A phenylalanine on a strand of the target, a SnoaL-like domain-containing protein, marks the site studied here. It lies beside a leucine, with loops nearby carrying proline, methionine and charged residues. The binder is a nanobody, and numbering runs sequentially along each chain. All structures and changes in binding come from computation, not measurement.

Target: MHEAREYYRAIDSHAYDDLSELLDPAFVHYRPDRTIEGREGFVEFMREKRPMKDTSHEVRTVYEADEGVAVRGRLLDSEGEALFGFVDVFEFSTAGIAAIYTYSR

Starting nanobody: EVQLVESGGGVVQPGGSLRLSCAASGFTISSVVMYWYRQAAGIERELIASITSSGRAAYVDSVKGRFTISRDNSENTMYLQMNSLRAEDTGLYYCARSRRENSNAFPFFYSDVGYWGQGTLVTVSS

Predicted starting complex, target first:
């Protein structure tokens, strides 16, 4: 749970070194439209290529299980208006966040 | 029967302006999310702007402040006003529509698009 909240804080504050330290080196992000393989590729995507960087994650509900964490929330623009809703399913390894599956509505 | 027809593309110099139109038929544009996408040579299509059924607009960082999406519900037509054009704005511009009606989301995911126009070419060159 702490790692999931730190993940969003790191993204929203543009703390990409912190983001990198949260992720397993073999981290994979499964997005609705594509898969981003590798910690470095993902961090570079977040730093340089994501379409909007001045956003924030509103965490609404956290669901914890033995095997992982699911987070339901919304992505907000710079003015606090919701862009879309999401569920992120986090999987962990001994090295950090190993995978995130993102579903949007 | 869903059709989207873009027009208004052309050649302009850097700093210039263009207004693109998307004439829609087979549905009511205020019942769906409408998008503008663009595709530069050798690159996948990228979202640039969207407008929800309620008329709320969103823009990617690369065009925010320069481009304005709007619509005229009585003409069933969407527009993209492009100002302060740059060489990197060159590409094929697509009108697009969400797969589902009743969505108020601004999806950044290509899989949420259900219908595409044929594209109109914008070239920004000196």
């Amino acid at each position: 749970m702490h790692e999931a909240r730190e993940y969003y804080r790191a993204i929203d504050s543009h703390a990409y070194d912190d983001l990198s330290e949260l992720l397993d080196p073999a981290f994979v992000h499964y997005r609705p439209d594509r898969t981003i393989e590798g910690r470095e590729g993902f961090v570079e995507f977040m730093r340089e290529k994501r379409p909007m960087k001045d956003t924030s994650h509103e965490v609404r509900t956290v669901y914890e299980a033995d095997e992982g964490v699911a987070v339901r929330g919304r992505l907000l623009d710079s003015e606090g208006e919701a862009l879309f809703g999401f569920v992120d399913v986090f999987e962990f390894s001994t090295a950090g966040i190993a995978a995130i599956y993102t579903y949007s509505r | 029967e869903v059709q989207l027809v873009e027009s208004g593309g052309g050649v302009v110099q850097p700093g210039g302006s263009l207004r693109l139109s998307c004439a829609a038929s087979g549905f009511t544009i205020s019942s769906v999310v409408m998008y503008w996408y663009r595709q530069a040579a050798g690159i996948e299509r990228e979202l640039i702007a969207s407008i929800t059924s309620s008329g709320r607009a969103a823009y990617v960082d690369s065009v925010k402040g320069r481009f304005t999406i709007s619509r005229d519900n009585s003409e069933n037509t969407m527009y993209l006003q492009m100002n302060s054009l740059r060489a990197e704005d060159t590409g094929l511009y697509y009108c697009a529509r969400s797969r589902r009606e009743n969505s108020n989301a601004f999806p950044f995911f290509y899989s949420d698009v259900g219908y595409w126009g044929q594209g109109t070419l914008v070239t920004v060159s000196s």

At the start, the binder's CDR3 loop sets Phe106, Phe108 and Phe109 around target Leu83 and Phe84. Arg56 in CDR2 pairs with target Glu81, and framework Val60 and Asp61 meet the target's Pro51 loop. Each trial alters the parent, meaning the best design so far, and every replacement is in the binder.

Problem 1. Could isoleucine in place of Ser111 strengthen binding?

Solution. No, it is predicted to weaken binding greatly. Ser111 in CDR3 only grazes target Pro32 and Asp33, and with isoleucine the binder cannot be placed reliably. There may be too little room for a branched side chain. Serine stays.

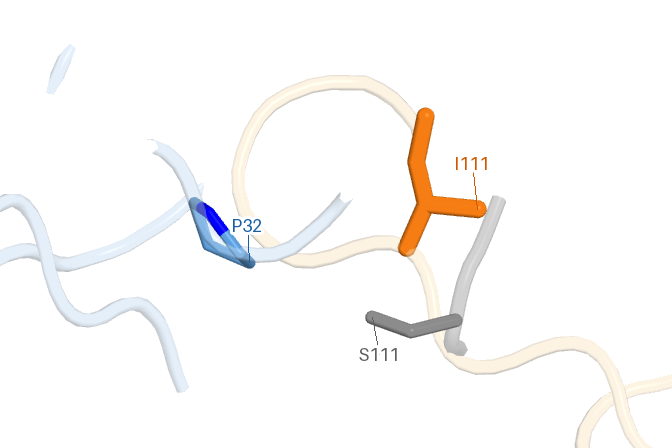
Isoleucine (orange) in place of Ser111 (gray), with target Pro32 (blue). Here and below, any dashes link polar atoms that lie close in one sampled model; the text follows the consensus of the predictions, so the two can differ.

Problem 2. Only variants that improve binding are worth keeping. Does asparagine in place of Phe109 qualify?

Solution. It qualifies; predicted binding goes up. The phenylalanine lies against target Pro32, Asp33, Phe84 and Ser104. Asparagine instead hydrogen-bonds to Ser104 and rests against target Arg105, while binder Phe106 gains contact with Phe84. A compact amide seems to suit this polar edge of the site. The variant becomes the parent.

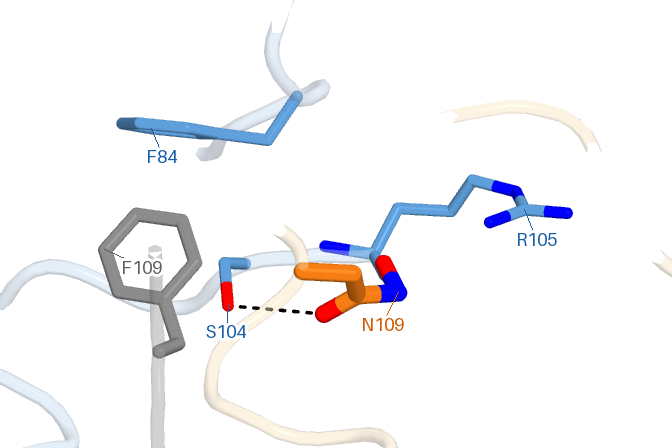
Asparagine in place of Phe109, with target Phe84, Ser104 and Arg105.

Problem 3. Would isoleucine in place of Pro107 hurt how the binder sticks?

Solution. Yes, it is predicted to hurt badly. Pro107 touches target Leu83, whereas the variant has no dependable bound arrangement. Isoleucine is also hydrophobic, so the likelier loss is proline's backbone constraint, which may orient the two flanking CDR3 phenylalanines. Proline stays.

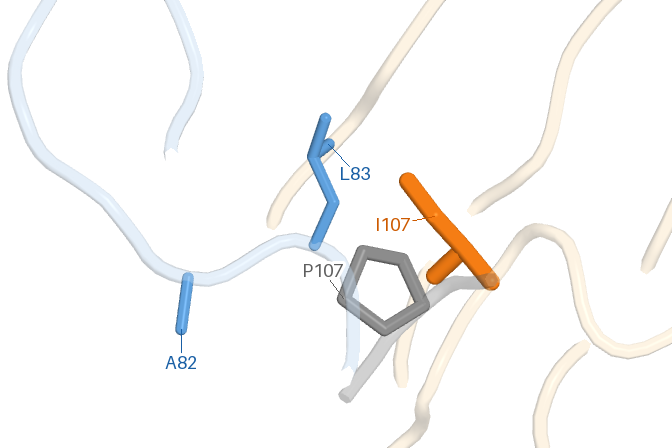
Isoleucine in place of Pro107, with target Ala82 and Leu83.

Problem 4. Is the variant with glutamine in place of Phe106 and glutamate in place of Ser111 predicted to be the better binder?

Solution. No, it is predicted worse and is dropped. Phe106 covers target Ala82, Leu83, Phe84 and Arg105, while glutamine reaches only Leu83 and Phe84. Ser111, which in this parent hydrogen-bonds to the backbone of target Ser104, gives way to a glutamate leaning on target Pro32. Either replacement could be responsible.

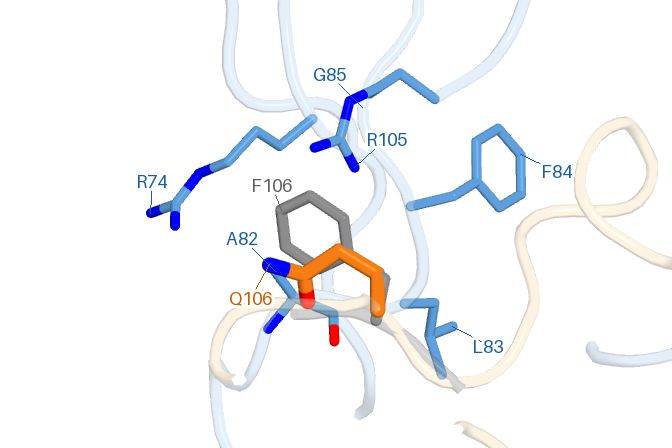
Glutamine in place of Phe106, with target residues including Ala82, Leu83, Phe84 and Arg105.

Problem 5. Could aspartate in place of Asn109 boost affinity?

Solution. No, it is expected to reduce it. Aspartate still touches target Arg105 but loses the hydrogen bond to target Ser104, and no salt bridge appears. The two side chains are nearly the same shape, which suggests that the amide's neutrality or its ability to donate a hydrogen bond matters. Asparagine stays.

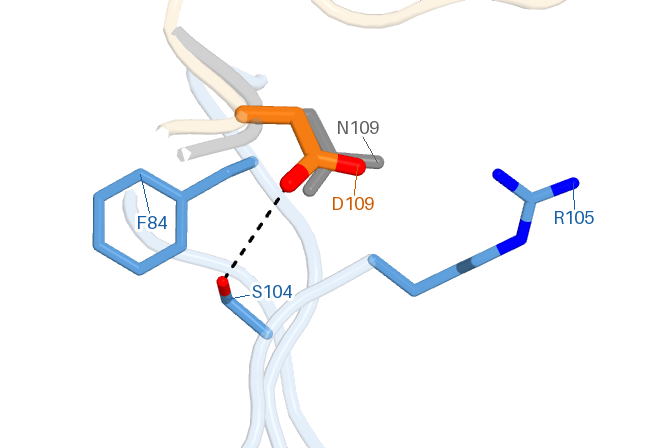
Aspartate in place of Asn109, with target Phe84, Ser104 and Arg105.

Problem 6. If the budget covers only improvements, does glycine in place of Ser111 make the cut?

Solution. It does not; predicted binding is flat, so serine stays. Glycine gives up the hydrogen bond to the backbone of target Ser104 and makes no lasting contact. That bond apparently adds little, and given the isoleucine result, small size may matter more here.

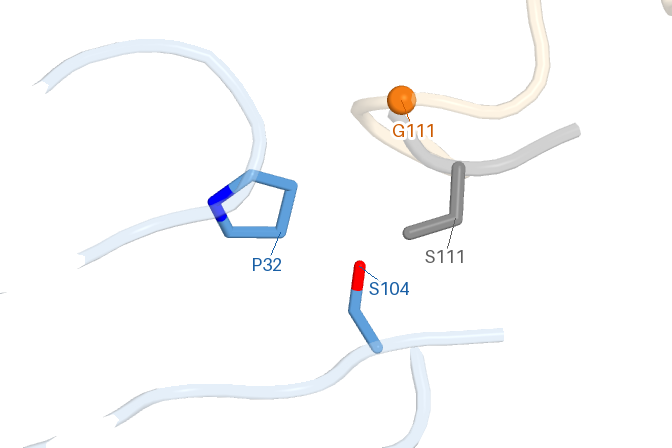
Glycine in place of Ser111, with target Pro32 and Ser104.

Problem 7. Would tryptophan in place of Asn109 weaken the binder's hold?

Solution. Yes, a large loss is predicted. Asparagine's contacts with target Ser104 and Arg105 give way to a complex too uncertain to interpret. Phenylalanine already fares worse than asparagine here, and a still larger ring system may not fit. The parent stands.

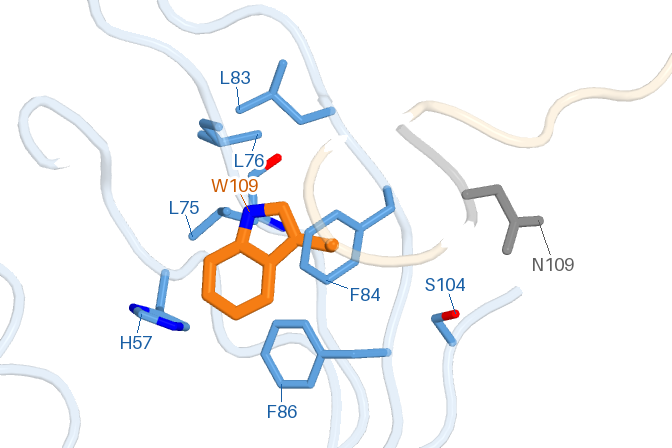
Tryptophan in place of Asn109, with target residues including Leu83, Phe84, Phe86 and Ser104.

Problem 8. Is serine in place of Arg56 predicted to give the better binder?

Solution. No, it is predicted far worse. This CDR2 arginine forms salt bridges with target Asp77 and Glu81 and hydrogen-bonds to the backbone of target Ala82. With serine, no convincing complex emerges. A short, neutral side chain presumably can neither reach nor complement this acidic patch. Arginine stays.

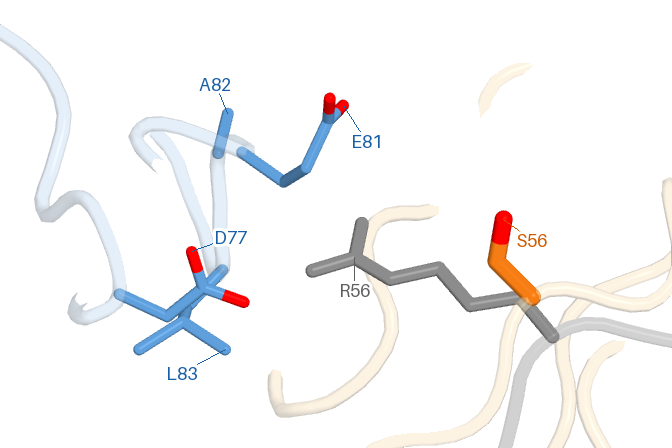
Serine in place of Arg56, with target Asp77, Glu81, Ala82 and Leu83.

Problem 9. Could proline in place of Tyr110 tighten binding?

Solution. Yes, it is predicted to tighten it greatly. The CDR3 tyrosine merely brushes target Pro32, Pro51, Phe84 and Ser104. Proline settles against target Pro32 and Asp33, while binder Asn109 also gains Pro32 and binder Phe106 reaches target Met52. The rigid ring may hold the whole loop in a better-fitting shape. This variant becomes the parent.

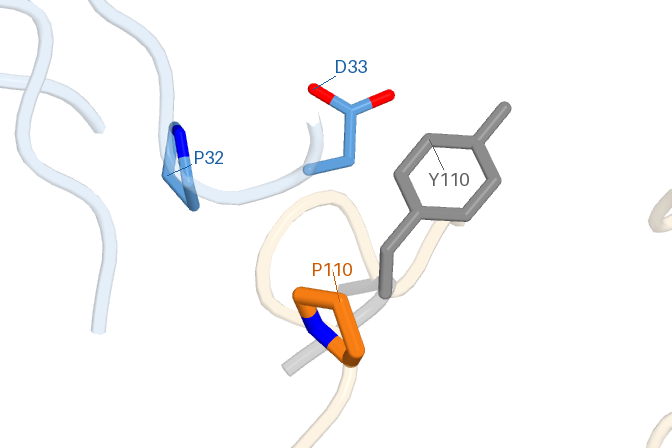
Proline in place of Tyr110, with target Pro32 and Asp33.

Problem 10. A replacement must improve binding to earn its place. Does threonine in place of Ser31 qualify?

Solution. It does not; computed binding is level. Neither side chain at this CDR1 position keeps in contact with the target, so the added methyl group probably has nothing to act on. Serine stays.

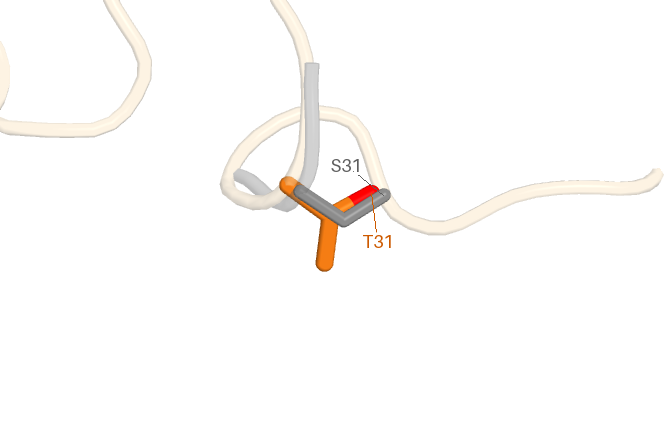
Threonine in place of Ser31, with no target residue near enough to draw.

Problem 11. Would glutamate in place of Arg100, together with valine in place of Asn109, hurt binding?

Solution. Yes, the pair is predicted to hurt and is dropped. Glutamate removes a positive CDR3 charge near target Arg105 but finds no steady partner. Valine touches target Pro32 and Asp33 without asparagine's hydrogen bond to the backbone of target Ser104, and binder Pro110 loses its hold on Pro32 and Asp33. Valine may displace proline, though the two replacements' effects cannot be separated.

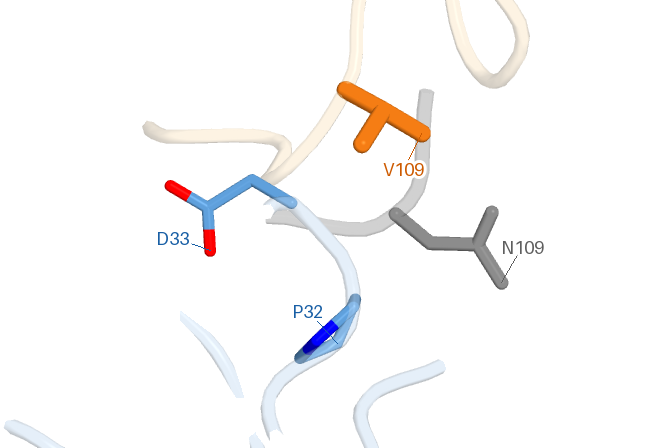
Valine in place of Asn109, with target Pro32 and Asp33.

Problem 12. Is the variant with lysine in place of Arg56 and methionine in place of Phe106 expected to bind better?

Solution. No, it is expected to bind far worse. Lysine's salt bridge goes to target Glu79 instead of Glu81. Methionine keeps target Met52 and Leu83, backbone hydrogen bond included, but loses Pro51 and Phe84. Preserving charge and hydrophobicity is apparently not enough, although neither replacement can be blamed alone. The parent stands.

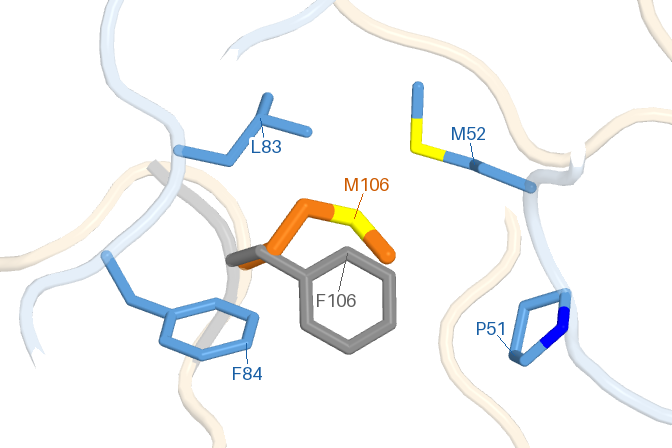
Methionine in place of Phe106, with target Pro51, Met52, Leu83 and Phe84.

Problem 13. Could leucine in place of Pro110 raise affinity?

Solution. No, modelled affinity falls sharply. Leucine keeps target Asp33 but loses Pro32, and the binder shifts. New contacts form with target Met52, Ala82 and Leu83, but the losses include binder Arg56's salt bridge to Glu81 and binder Asn104's contact with Phe84. This supports a loop-shaping role for proline, which stays.

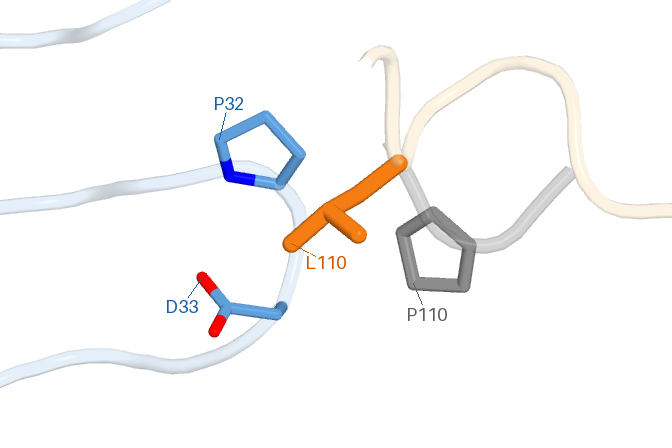
Leucine in place of Pro110, with target Pro32 and Asp33.

Problem 14. With room only for gains in binding, does arginine in place of Ala105 qualify?

Solution. It does not; predicted binding goes down. Arginine keeps alanine's backbone hydrogen bond with target Leu83, leans on that residue, and adds a salt bridge to target Asp77 and a hydrogen bond to target Ala82. Further along CDR3, however, Asn109 and Pro110 lose their packing against the target's Pro32 loop, which seems to outweigh the gains. The parent stands.

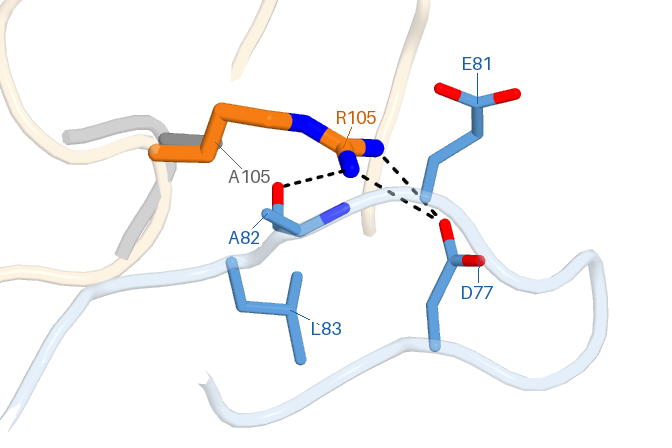
Arginine in place of Ala105, with target Asp77, Glu81, Ala82 and Leu83.

Problem 15. Would aspartate in place of Asn104 loosen the binder's grip?

Solution. Yes, it is predicted to loosen it severely. This CDR3 asparagine rests on target Phe84, whereas aspartate holds no contact. The binder moves, gaining some packing elsewhere but parting its Arg56 from target Glu81. A charge beside the nonpolar ring is probably costly to bury. Asparagine stays.

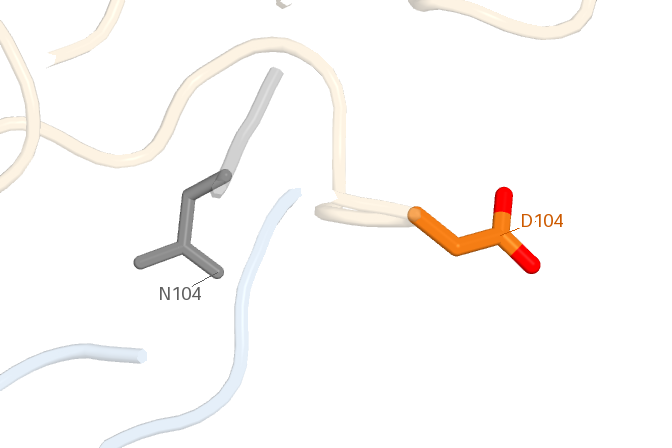
Aspartate in place of Asn104, with no target residue near enough to draw.

Problem 16. Is proline in place of Ala105 predicted to make a better binder?

Solution. No, it is predicted comparable and is not kept. Lacking a backbone NH, proline loses the hydrogen bond to target Leu83 but packs against that residue, while binder Arg56 gains a salt bridge to target Glu79. These changes may roughly cancel.

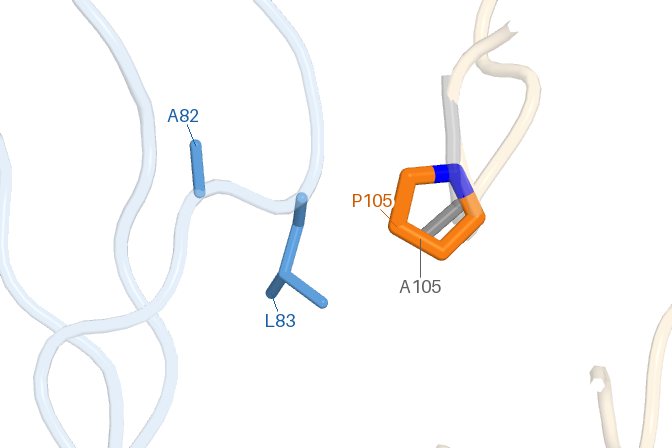
Proline in place of Ala105, with target Ala82 and Leu83.

Problem 17. Could aspartate in place of Asn109 boost binding now that the parent carries Pro110?

Solution. No, it is predicted to reduce binding greatly. Asparagine touches target Pro32 and bonds to the backbone of target Ser104. Aspartate also bonds to Ser104 but trades Pro32 for target Arg105. The binder shifts, its Asn104 leaving target Phe84 and its Phe106 leaving target Met52. The neutral amide seems preferable in both settings, and it stays.

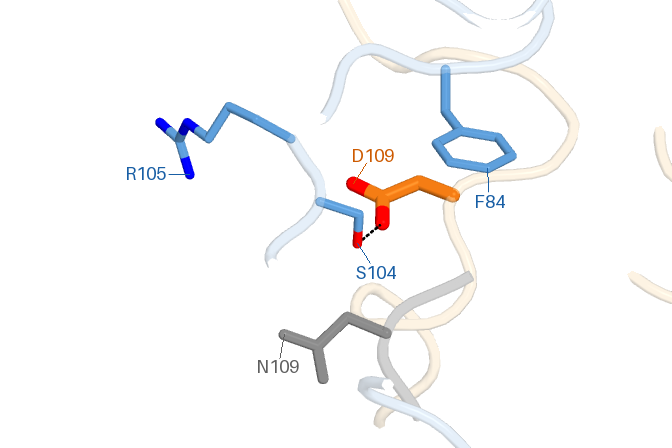
Aspartate in place of Asn109, with target Phe84, Ser104 and Arg105.

Problem 18. Only stronger binders go forward. Does the variant with leucine in place of Ala58 and isoleucine in place of Ala105 qualify?

Solution. It qualifies; predicted binding rises, and both are kept. Ala58 in CDR2 hardly reaches target Met52 and Leu83, while leucine packs against both. Isoleucine exchanges the backbone hydrogen bond with Leu83 for packing, and binder Arg100 no longer sits near target Arg105. Fuller burial of the hydrophobic patch is a plausible cause, but neither replacement is tested alone.

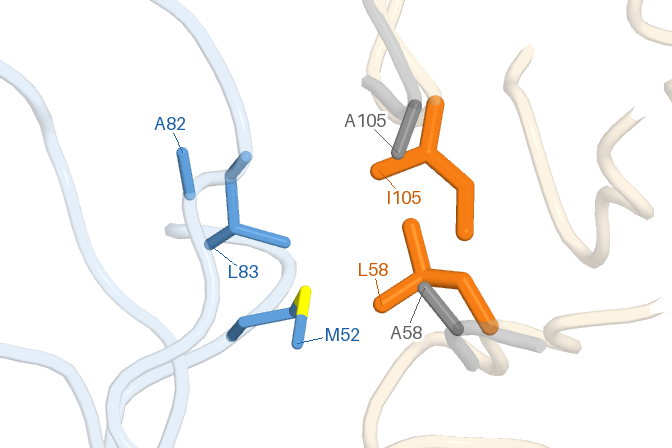
Leucine in place of Ala58 and isoleucine in place of Ala105, with target Met52, Ala82 and Leu83.

The best design overall combines Leu58, Ile105, Asn109 and Pro110. It is predicted to bind far better than the start, and its interface is modelled with confidence.

Final nanobody: EVQLVESGGGVVQPGGSLRLSCAASGFTISSVVMYWYRQAAGIERELIASITSSGRALYVDSVKGRFTISRDNSENTMYLQMNSLRAEDTGLYYCARSRRENSNIFPFNPSDVGYWGQGTLVTVSS

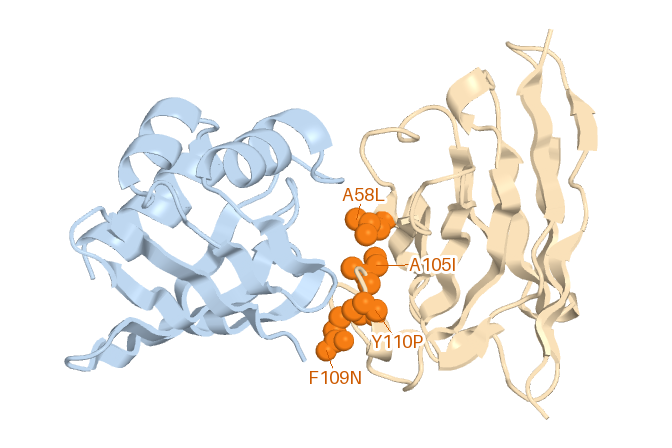
The final complex, with the target pale blue, the binder pale orange and the side chains that differ from the start as orange spheres.

The predictions favor a binder that covers target Pro51, Met52, Leu83 and Phe84 with nonpolar side chains: an aromatic Phe106, supported by the aliphatic pair Leu58 and Ile105, although these choices are tested only in double replacements. Binder Phe108 spans from target Phe84 to the Pro32 loop, and framework Val60 and Asp61 hold the Pro51 loop, but none of these three is varied.

Around that core, the predictions favor a long, positive Arg56 facing target Asp77 and Glu81, a neutral Asn104 against target Phe84, and a compact, neutral Asn109 bonding to target Ser104. They also favor prolines at binder positions 107 and 110, probably to shape CDR3, and a small residue at 111. They argue against negative charge at binder positions 104 and 109, bulk at 109 and 111, a short neutral residue at 56, and new contacts that come at the price of pulling CDR3 away from target Pro32 and Asp33.